# Designing a minibinder against PTS transporter subunit EIIA

The target is PTS transporter subunit EIIA from Bacillales, possibly a single domain of it.

Target sequence: MMKLLSINNIHCNISANTKEDVFQIIAKIAVENGYAISADKVVKGLLEREAESTTGFLEGFAIPHTKNETIQHPGIIVQTMEKGVEWESLDSLPARFIIALLIPDNEAGTAHLKYLSTIAKMLMHKEVRDQLIQAEKEQQIYDILLEYLND

Starting 90-residue binder: QKKRKILKLFDVHIPRIIYLVLKAYYAKRNGEDVGEDLFFFIFDSFDFFVDDEVLDNIVDIIDDAGEDETFDDVVDKVVDVLIDYIESDQ

Co-folded model of the target and the binder:
Amino acid sequence: MMKLLSINNIHCNISANTKEDVFQIIAKIAVENGYAISADKVVKGLLEREAESTTGFLEGFAIPHTKNETIQHPGIIVQTMEKGVEWESLDSLPARFIIALLIPDNEAGTAHLKYLSTIAKMLMHKEVRDQLIQAEKEQQIYDILLEYLND
Amino acid sequence: QKKRKILKLFDVHIPRIIYLVLKAYYAKRNGEDVGEDLFFFIFDSFDFFVDDEVLDNIVDIIDDAGEDETFDDVVDKVVDVLIDYIESDQ
């Protein structure tokens, strides 16, 4: 059974120039780790969702997400960025901490709302944001997320 | 079909809604009168696609939050109302 969160889905200090570059990297990881079949469809889904309204959140966090047919298992993919990437965030800050949520089309219609709300709720706590930003290694990020996202 | 459009609209707005709940929750606890403007914004965000009763329930949850209710408690209640609304007409 593929897990929602895996250490192999977390990558620190990624270099990318644009939001689309980030989506390409997310899609590659999704296919490599067995969450999706087609990287192109993952990118398309992320871009289509982003076109509705920014997924840039607050304090350098972004929560790009998509629900589409190429995704075989629910998954969270995390990237920290070497430099900020423009994301049209709510507070206009560039994104440095990306938490991507990938949901299969066959999940219950509202299941992804719970994942999104849990992530957003977690990110409203300054102590959690500080721990995530100060983490230097993938394992540290994994341990923090496991504590707050594991129901 | 209507509920699928509403589900997509909630997908777009849930992180923003949670942010606004945070602002309203702490404004109320600080005795500030900024909550009404945020409540009005929440109403406008939903007015054209949800029942007024659902919007009133969300406002009531935020407005009635007690001293012992955490931000997380309030968010969980708001999310539950939204999910119940989407699922109630299936």
């Amino acid at each position: 059974m593929m897990k929602l969160l895996s250490i192999n889905n977390i990558h620190c200090n990624i270099s990318a120039n644009t939001k689309e570059d980030v989506f390409q990297i997310i899609a590659k990881i999704a296919v490599e780790n067995g969450y999706a079949i087609s990287a192109d469809k993952v990118v398309k889904g992320l871009l289509e969702r982003e076109a509705e309204s920014t997924t840039g959140f607050l304090e350098g966090f972004a929560i790009p997400h998509t629900k589409n047919e190429t995704i075989q298992h629910p998954g969270i993919i995390v990237q920290t960025m070497e430099k900020g990437v423009e994301w049209e965030s709510l507070d206009s800050l560039p994104a440095r901490f990306i938490i991507a949520l990938l949901i299969p089309d066959n999940e219950a219609g509202t299941a992804h709302l719970k994942y999104l709300s849990t992530i957003a709720k977690m990110l409203m706590h300054k102590e959690v944001r500080d721990q995530l930003i100060q983490a230097e290694k993938e394992q540290q990020i994994y341990d923090i997320l496991l504590e707050y996202l594991n129901d | 079909q209507k509920k699928r459009k509403i589900l997509k609209l909630f997908d777009v707005h849930i992180p923003r809604i949670i942010y606004l709940v945070l602002k309203a929750y702490y404004a109320k606890r600080n005795g500030e009168d900024v909550g009404e403007d945020l409540f009005f914004f929440i109403f406008d965000s939903f007015d054209f696609f949800v029942d007024d009763e659902v919007l009133d329930n969300i406002v009531d949850i935020i407005d009635d939050a007690g001293e012992d209710e955490t931000f997380d408690d309030v968010v969980d209640k708001v999310v539950d109302v939204l999910i119940d609304y989407i699922e109630s007409d299936q």

All structures and changes in binding described here are computed predictions, and none has been confirmed by measurement.

## F71->E

Q: The binder's F71, in helix 4, rests against the target's M124. What happens to binding when the binder carries F71->E?

A: Binding is predicted to deteriorate sharply, so the starting design remains the running best. E71 leaves M124 for the target's H125, while the binder's D11 gains a hydrogen bond to the target's H112. A charged carboxylate is probably a poor substitute for an aromatic ring beside a nonpolar methionine.

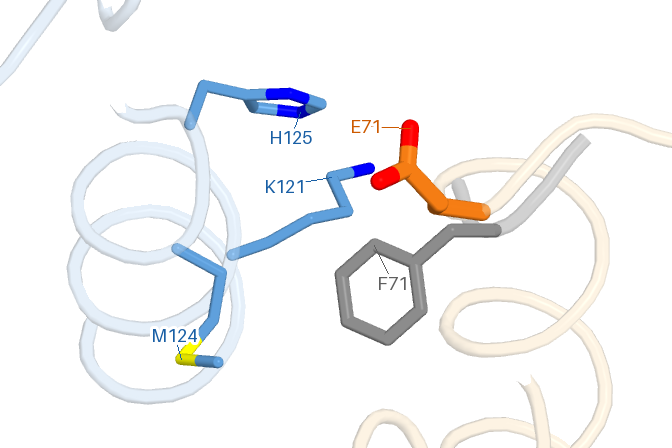
Close-up of F71->E, with the old side chain in gray, the new one in orange and the target's K121, M124 and H125 in blue. Dashes in these pictures mark polar contacts in a single prediction; the text follows the consensus of the predictions, so the two can differ.

## D72->H

Q: The binder's D72, in helix 4, lies against the target's K121 and hydrogen-bonds to its H125. In which direction does D72->H shift affinity?

A: Steeply downward, by prediction, and the swap is dropped. The variant yields no reliable bound structure, so its contacts cannot be read. Losing a small, negative side chain next to a lysine is a plausible cause.

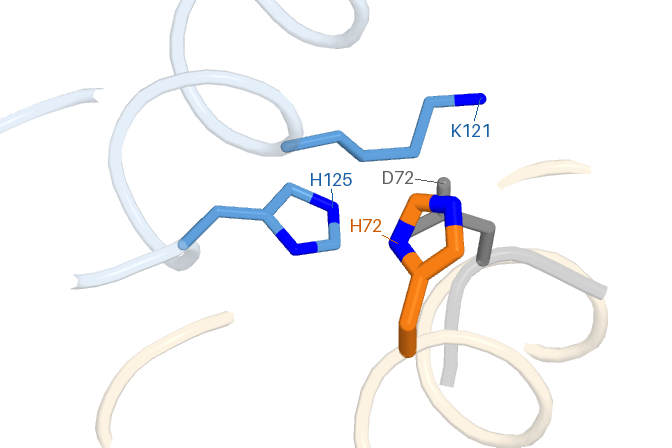
D72->H beside the target's K121 and H125.

## R4->L + D11->E

Q: In binder helix 1, R4 has no lasting contact with the target. D11 forms a salt bridge with the target's R49, hydrogen-bonds to H65 and touches H112. How should R4->L + D11->E rank against the running best?

A: Above it in predicted binding, and both swaps are carried forward. L4 makes no lasting contact either. E11 gives up the R49 salt bridge, has a backbone hydrogen bond with H65, and both touches and hydrogen-bonds to H112. Its extra length may suit this site, and leucine may help the helix form, but neither swap is tested alone.

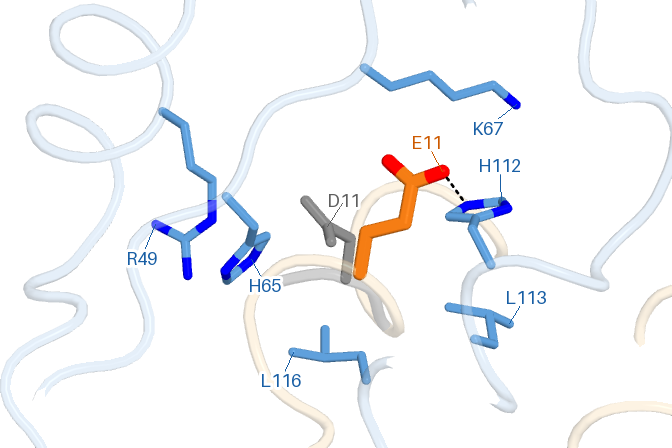
D11->E among the target's R49, H65, K67, H112, L113 and L116.

## Y19->P

Q: The binder's Y19, in helix 1, sits against the target's L58 and M124. How does binding respond to Y19->P?

A: Predicted binding stays about level, and Y19 is kept. P19 touches both residues and adds the target's F57, while the binder's E11 gains a salt bridge to K67. However, the binder's P15 loses F57 and its I18 loses S117. Proline's nonpolar ring seems acceptable on this greasy patch, with gains and losses perhaps cancelling.

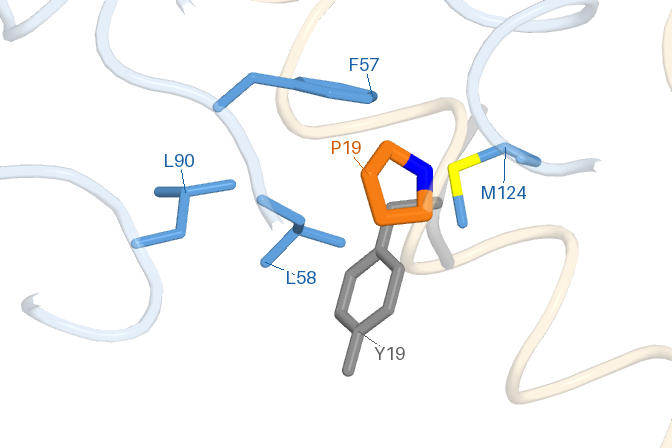
Y19->P with the target's F57, L58, L90 and M124.

## E87->Q

Q: Near the end of helix 4, the binder's E87 leans on the target's T110 and hydrogen-bonds to it. Which way does E87->Q move affinity?

A: Neither way; affinity is likely about unchanged, and the swap is not adopted. Q87 keeps the hydrogen bond, though not the close packing. An amide can partner a threonine much as a carboxylate can, which suggests that the charge is dispensable.

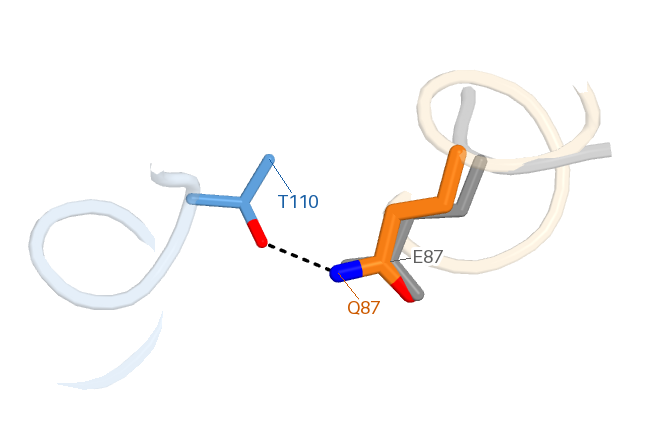
E87->Q next to the target's T110.

## E87->L

Q: Where does E87->L, replacing that same partner of the target's T110, rank against the running best?

A: Below it in predicted binding, so E87 stays. L87 still touches T110 but cannot hydrogen-bond through its side chain. A purely nonpolar group may be ill suited to this polar spot.

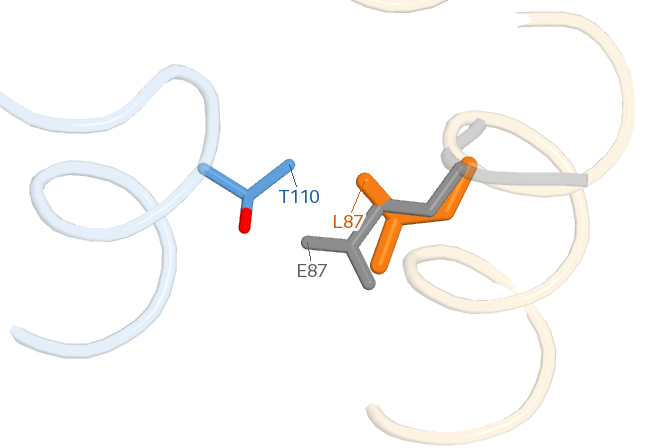
E87->L alongside the target's T110.

## E87->Y

Q: What happens to binding when E87->Y puts an aromatic ring in place of the glutamate that hydrogen-bonds to the target's T110?

A: Binding probably stays level, and the running best is unchanged. Y87 rests on T110 without a hydrogen bond. Elsewhere, the binder's E11 gains a salt bridge to K67, its V79 loses S117 and its I86 loses T110. The missing hydrogen bond alone therefore cannot explain the leucine result. Glutamate, glutamine and tyrosine all have polar tips, which may be what matters.

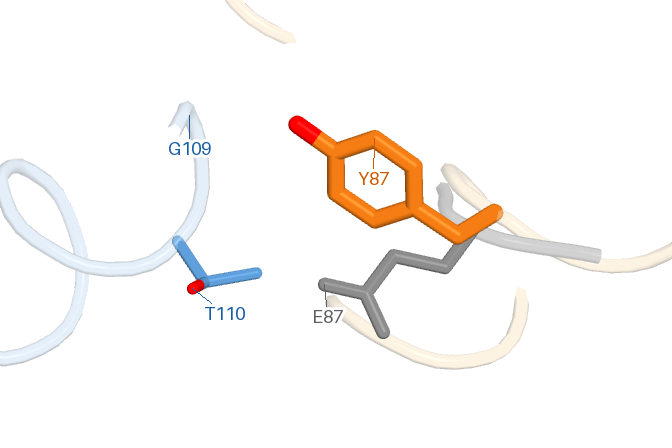
E87->Y near the target's G109 and T110.

## F71->I

Q: The binder's F71 covers part of the target's M124. In which direction does F71->I shift affinity?

A: Downward; affinity likely drops, and F71 is retained. I71 still meets M124 and the binder's V75 now joins it there, but the binder's Y19 loses that contact. Together with the glutamate result, this suggests that nonpolar character helps and that a broad aromatic ring fits the methionine better than a smaller, branched chain.

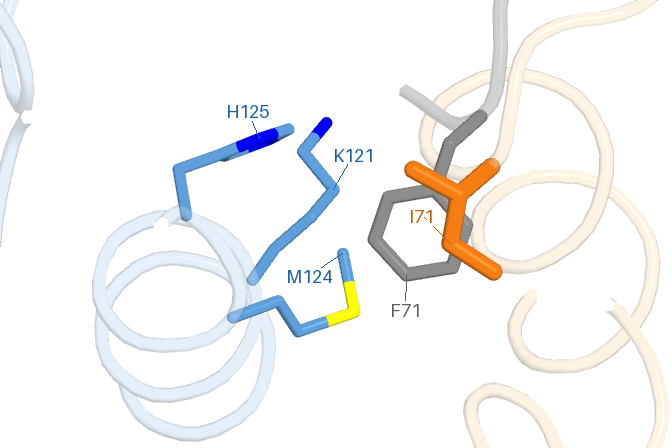
F71->I with the target's K121, M124 and H125.

## F10->Y

Q: The binder's F10, in helix 1, nestles against the target's L113. How should F10->Y rank against the running best?

A: Lower in predicted binding, and the swap is discarded. Y10 touches the same leucine, so the contacts do not explain the decline. The added hydroxyl may be costly in nonpolar surroundings.

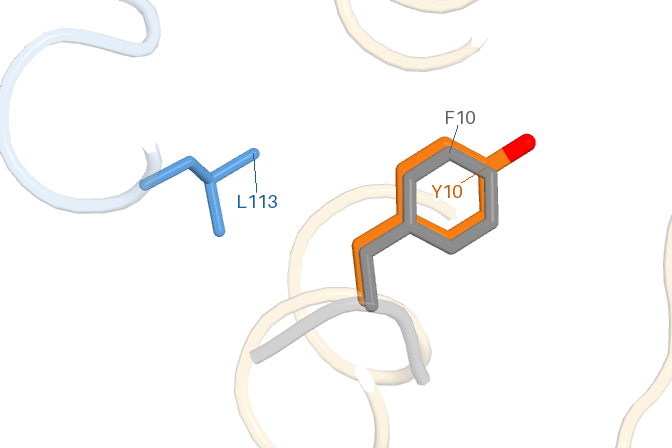
F10->Y against the target's L113.

## L7->I + P15->L

Q: In binder helix 1, L7 contacts the target's H112 and L113, and P15 contacts F57. What does L7->I + P15->L do to binding?

A: Binding probably deteriorates, and neither swap is kept. I7 only grazes G109 and H112, whereas L15 reaches T55, F57 and I63. The binder's V12 trades its packing against R49 for a backbone hydrogen bond with S53, and its Y19 moves from M124 to L90. Loosened packing at position 7 or a helix displaced by the larger L15 could be responsible; the pair cannot be separated.

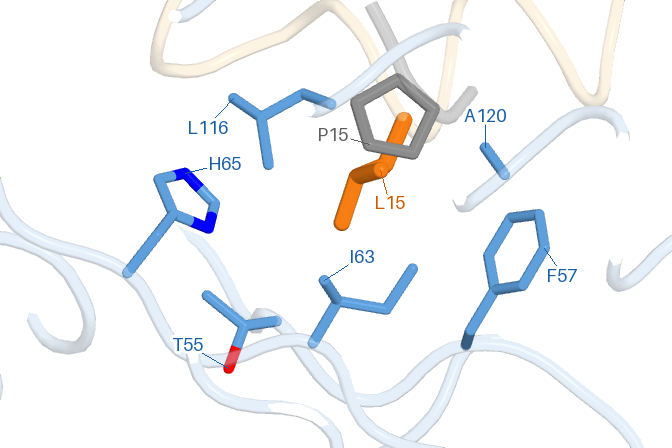
P15->L among the target's T55, F57, I63, H65, L116 and A120.

## E11->Y + R16->A

Q: In binder helix 1, E11 has hydrogen bonds with the target's H65 and H112, and R16 lies against L90. Which way does E11->Y + R16->A move affinity?

A: Far downward in the prediction, so both swaps are rejected. Y11 presses against R49, H65, H112 and L116 and hydrogen-bonds to the H65 backbone, but not to H112. A16 has no lasting contact, while the binder's I18 gains M124. The ring may crowd its site, or the lost L90 contact may matter. Either way, touching more residues does not guarantee stronger predicted binding.

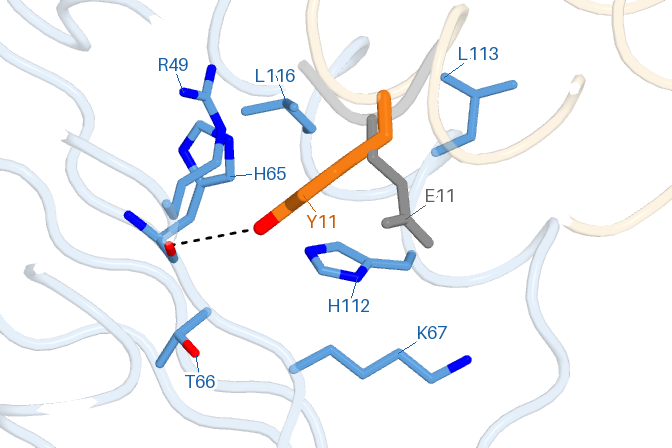
E11->Y surrounded by the target's R49, H65, T66, K67, H112, L113 and L116.

## D72->S

Q: The binder's D72 engages the target's K121 and H125. Where does D72->S rank against the running best?

A: Below it in predicted binding, and D72 stays. S72 hydrogen-bonds to K121 but no longer engages H125. The binder's E11 also exchanges its H112 hydrogen bond for a salt bridge to K67. Serine is small enough to fit, but probably lacks the reach and charge to serve both of aspartate's partners.

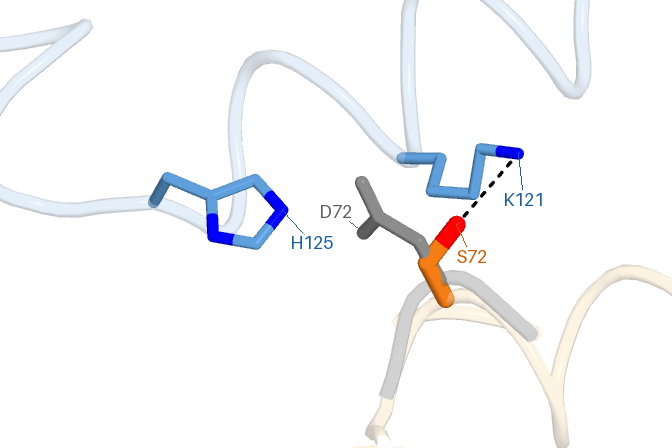
D72->S facing the target's K121 and H125.

## E11->M

Q: The binder's E11 makes polar contacts with the target's H65 and H112. What happens to binding with E11->M?

A: Binding is expected to hold about level, and E11 is kept. M11 loses the hydrogen bonds and settles against H112, L113 and L116. The binder's I18 gains M124, while its V12 loses R49. A flexible nonpolar chain apparently makes up for the polar contacts by reaching the nearby leucines.

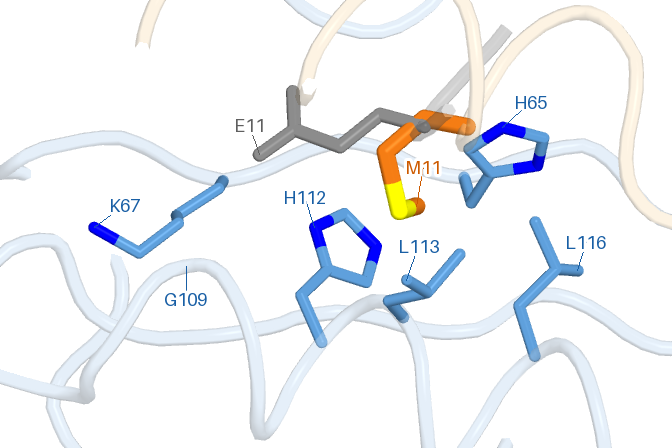
E11->M with the target's H65, K67, G109, H112, L113 and L116.

## V75->I + I86->L

Q: In binder helix 4, V75 touches the target's K121 and I86 touches T110. In which direction does V75->I + I86->L shift affinity?

A: Downward; affinity likely falls, and both original residues remain. I75 and L86 keep the same partners, so the contacts offer no explanation. Small changes in bulk or branching may disturb the fit, but neither swap can be singled out.

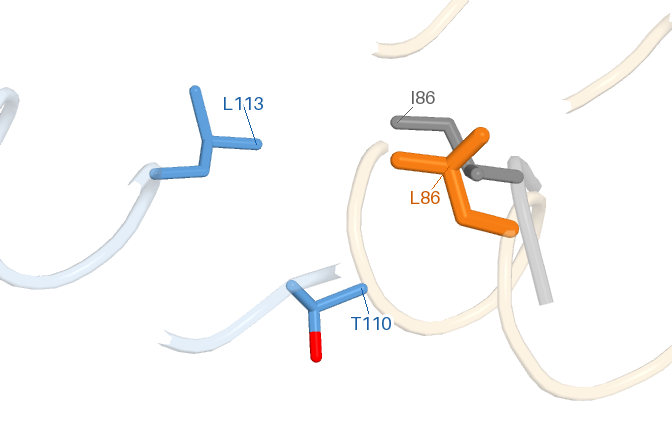
I86->L near the target's T110 and L113.

## D72->Q

Q: How should D72->Q, which alters the binder's contact point with the target's K121 and H125, rank against the running best?

A: Far below it in predicted binding, so the swap is set aside. As with histidine, no dependable bound arrangement emerges. Histidine, serine and glutamine all give up the negative charge, and the larger two fare worst, suggesting that both charge and compactness count here.

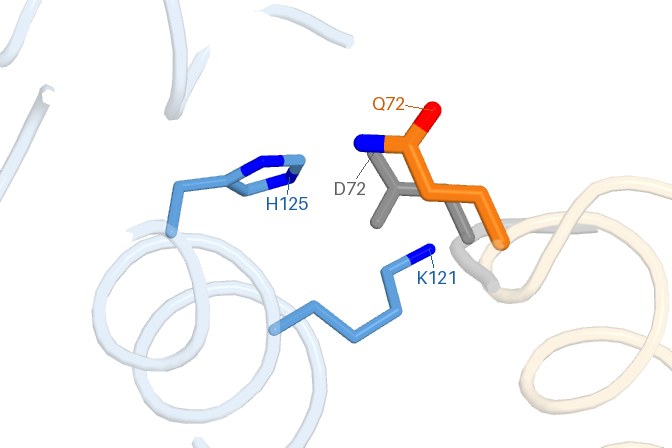
D72->Q beside the target's K121 and H125.

## L22->H

Q: The binder's L22, in helix 1, rests on the target's M124. How does binding respond to L22->H?

A: Binding is predicted to improve greatly, and this variant becomes the running best. H22 stays against M124. The binder's Y19 gains L90, and its E11 exchanges the H112 hydrogen bond for a salt bridge to K67. That exchange also occurs with D72->S, so it is unlikely to explain the gain alone. Histidine's flat, polar ring may cover the methionine while tolerating water better than leucine, though the contacts leave the cause open.

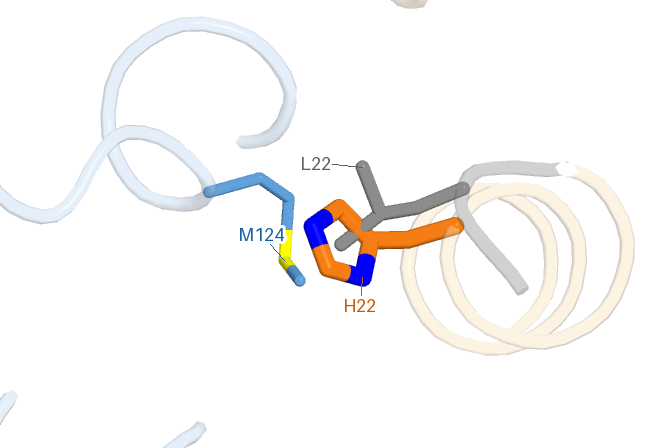
L22->H against the target's M124.

## V12->L + Y19->P

Q: In binder helix 1, V12 touches the target's R49 and E52 and has a backbone hydrogen bond with R49. Y19 now contacts L58, L90 and M124. Which way does V12->L + Y19->P move affinity?

A: Downward; affinity likely drops, and the pair is not adopted. L12 keeps valine's contacts, while P19 trades L90 for F57. The binder's L7 gains G109 and its I18 loses S117. Y19->P alone was neutral earlier, which casts suspicion on the bulkier L12. However, that was before H22 and tyrosine's contact with L90, so proline may now cost more.

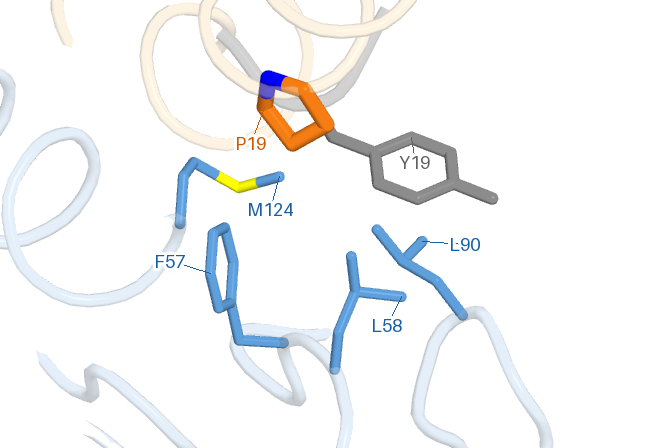
Y19->P amid the target's F57, L58, L90 and M124.

## The final design

The best design overall carries R4->L + D11->E + L22->H. It is predicted to bind far better than the starting design, with a confidently modelled interface.

Final sequence: QKKLKILKLFEVHIPRIIYLVHKAYYAKRNGEDVGEDLFFFIFDSFDFFVDDEVLDNIVDIIDDAGEDETFDDVVDKVVDVLIDYIESDQ

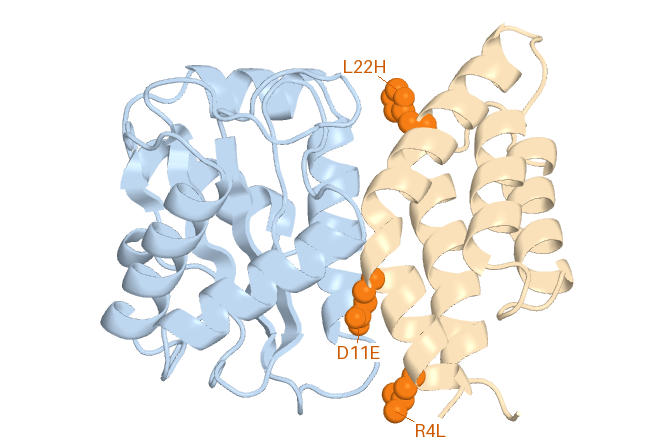
The whole final complex, with the target in pale blue, the binder in pale orange and the side chains that differ from the start as orange spheres.

## What this target wants from a binder

The predictions favor a largely nonpolar face on binder helix 1. L7, F10 and I14 gather around the target's L113, P15 meets F57, I18 meets S117 and A120, and Y19 spans L58, L90 and M124. Position 11 accepts a long, flexible chain, either glutamate or methionine. Around the target's M124, rings are favored: histidine at binder position 22 and phenylalanine at 71.

On helix 4, the predictions favor a short acidic residue at 72, facing the target's K121 and H125. The binder's D76, never varied, adds a salt bridge to K121, while V75, V79, I83 and I86 supply nonpolar packing. Position 87 tolerates the polar-tipped side chains tried.

The predictions argue against replacing D72, and against glutamate or isoleucine at 71, tyrosine at 10 and leucine at 87. They also disfavor the paired swaps tried at 7 and 15, 11 and 16, 75 and 86, and 12 and 19, although the contribution of each member remains uncertain.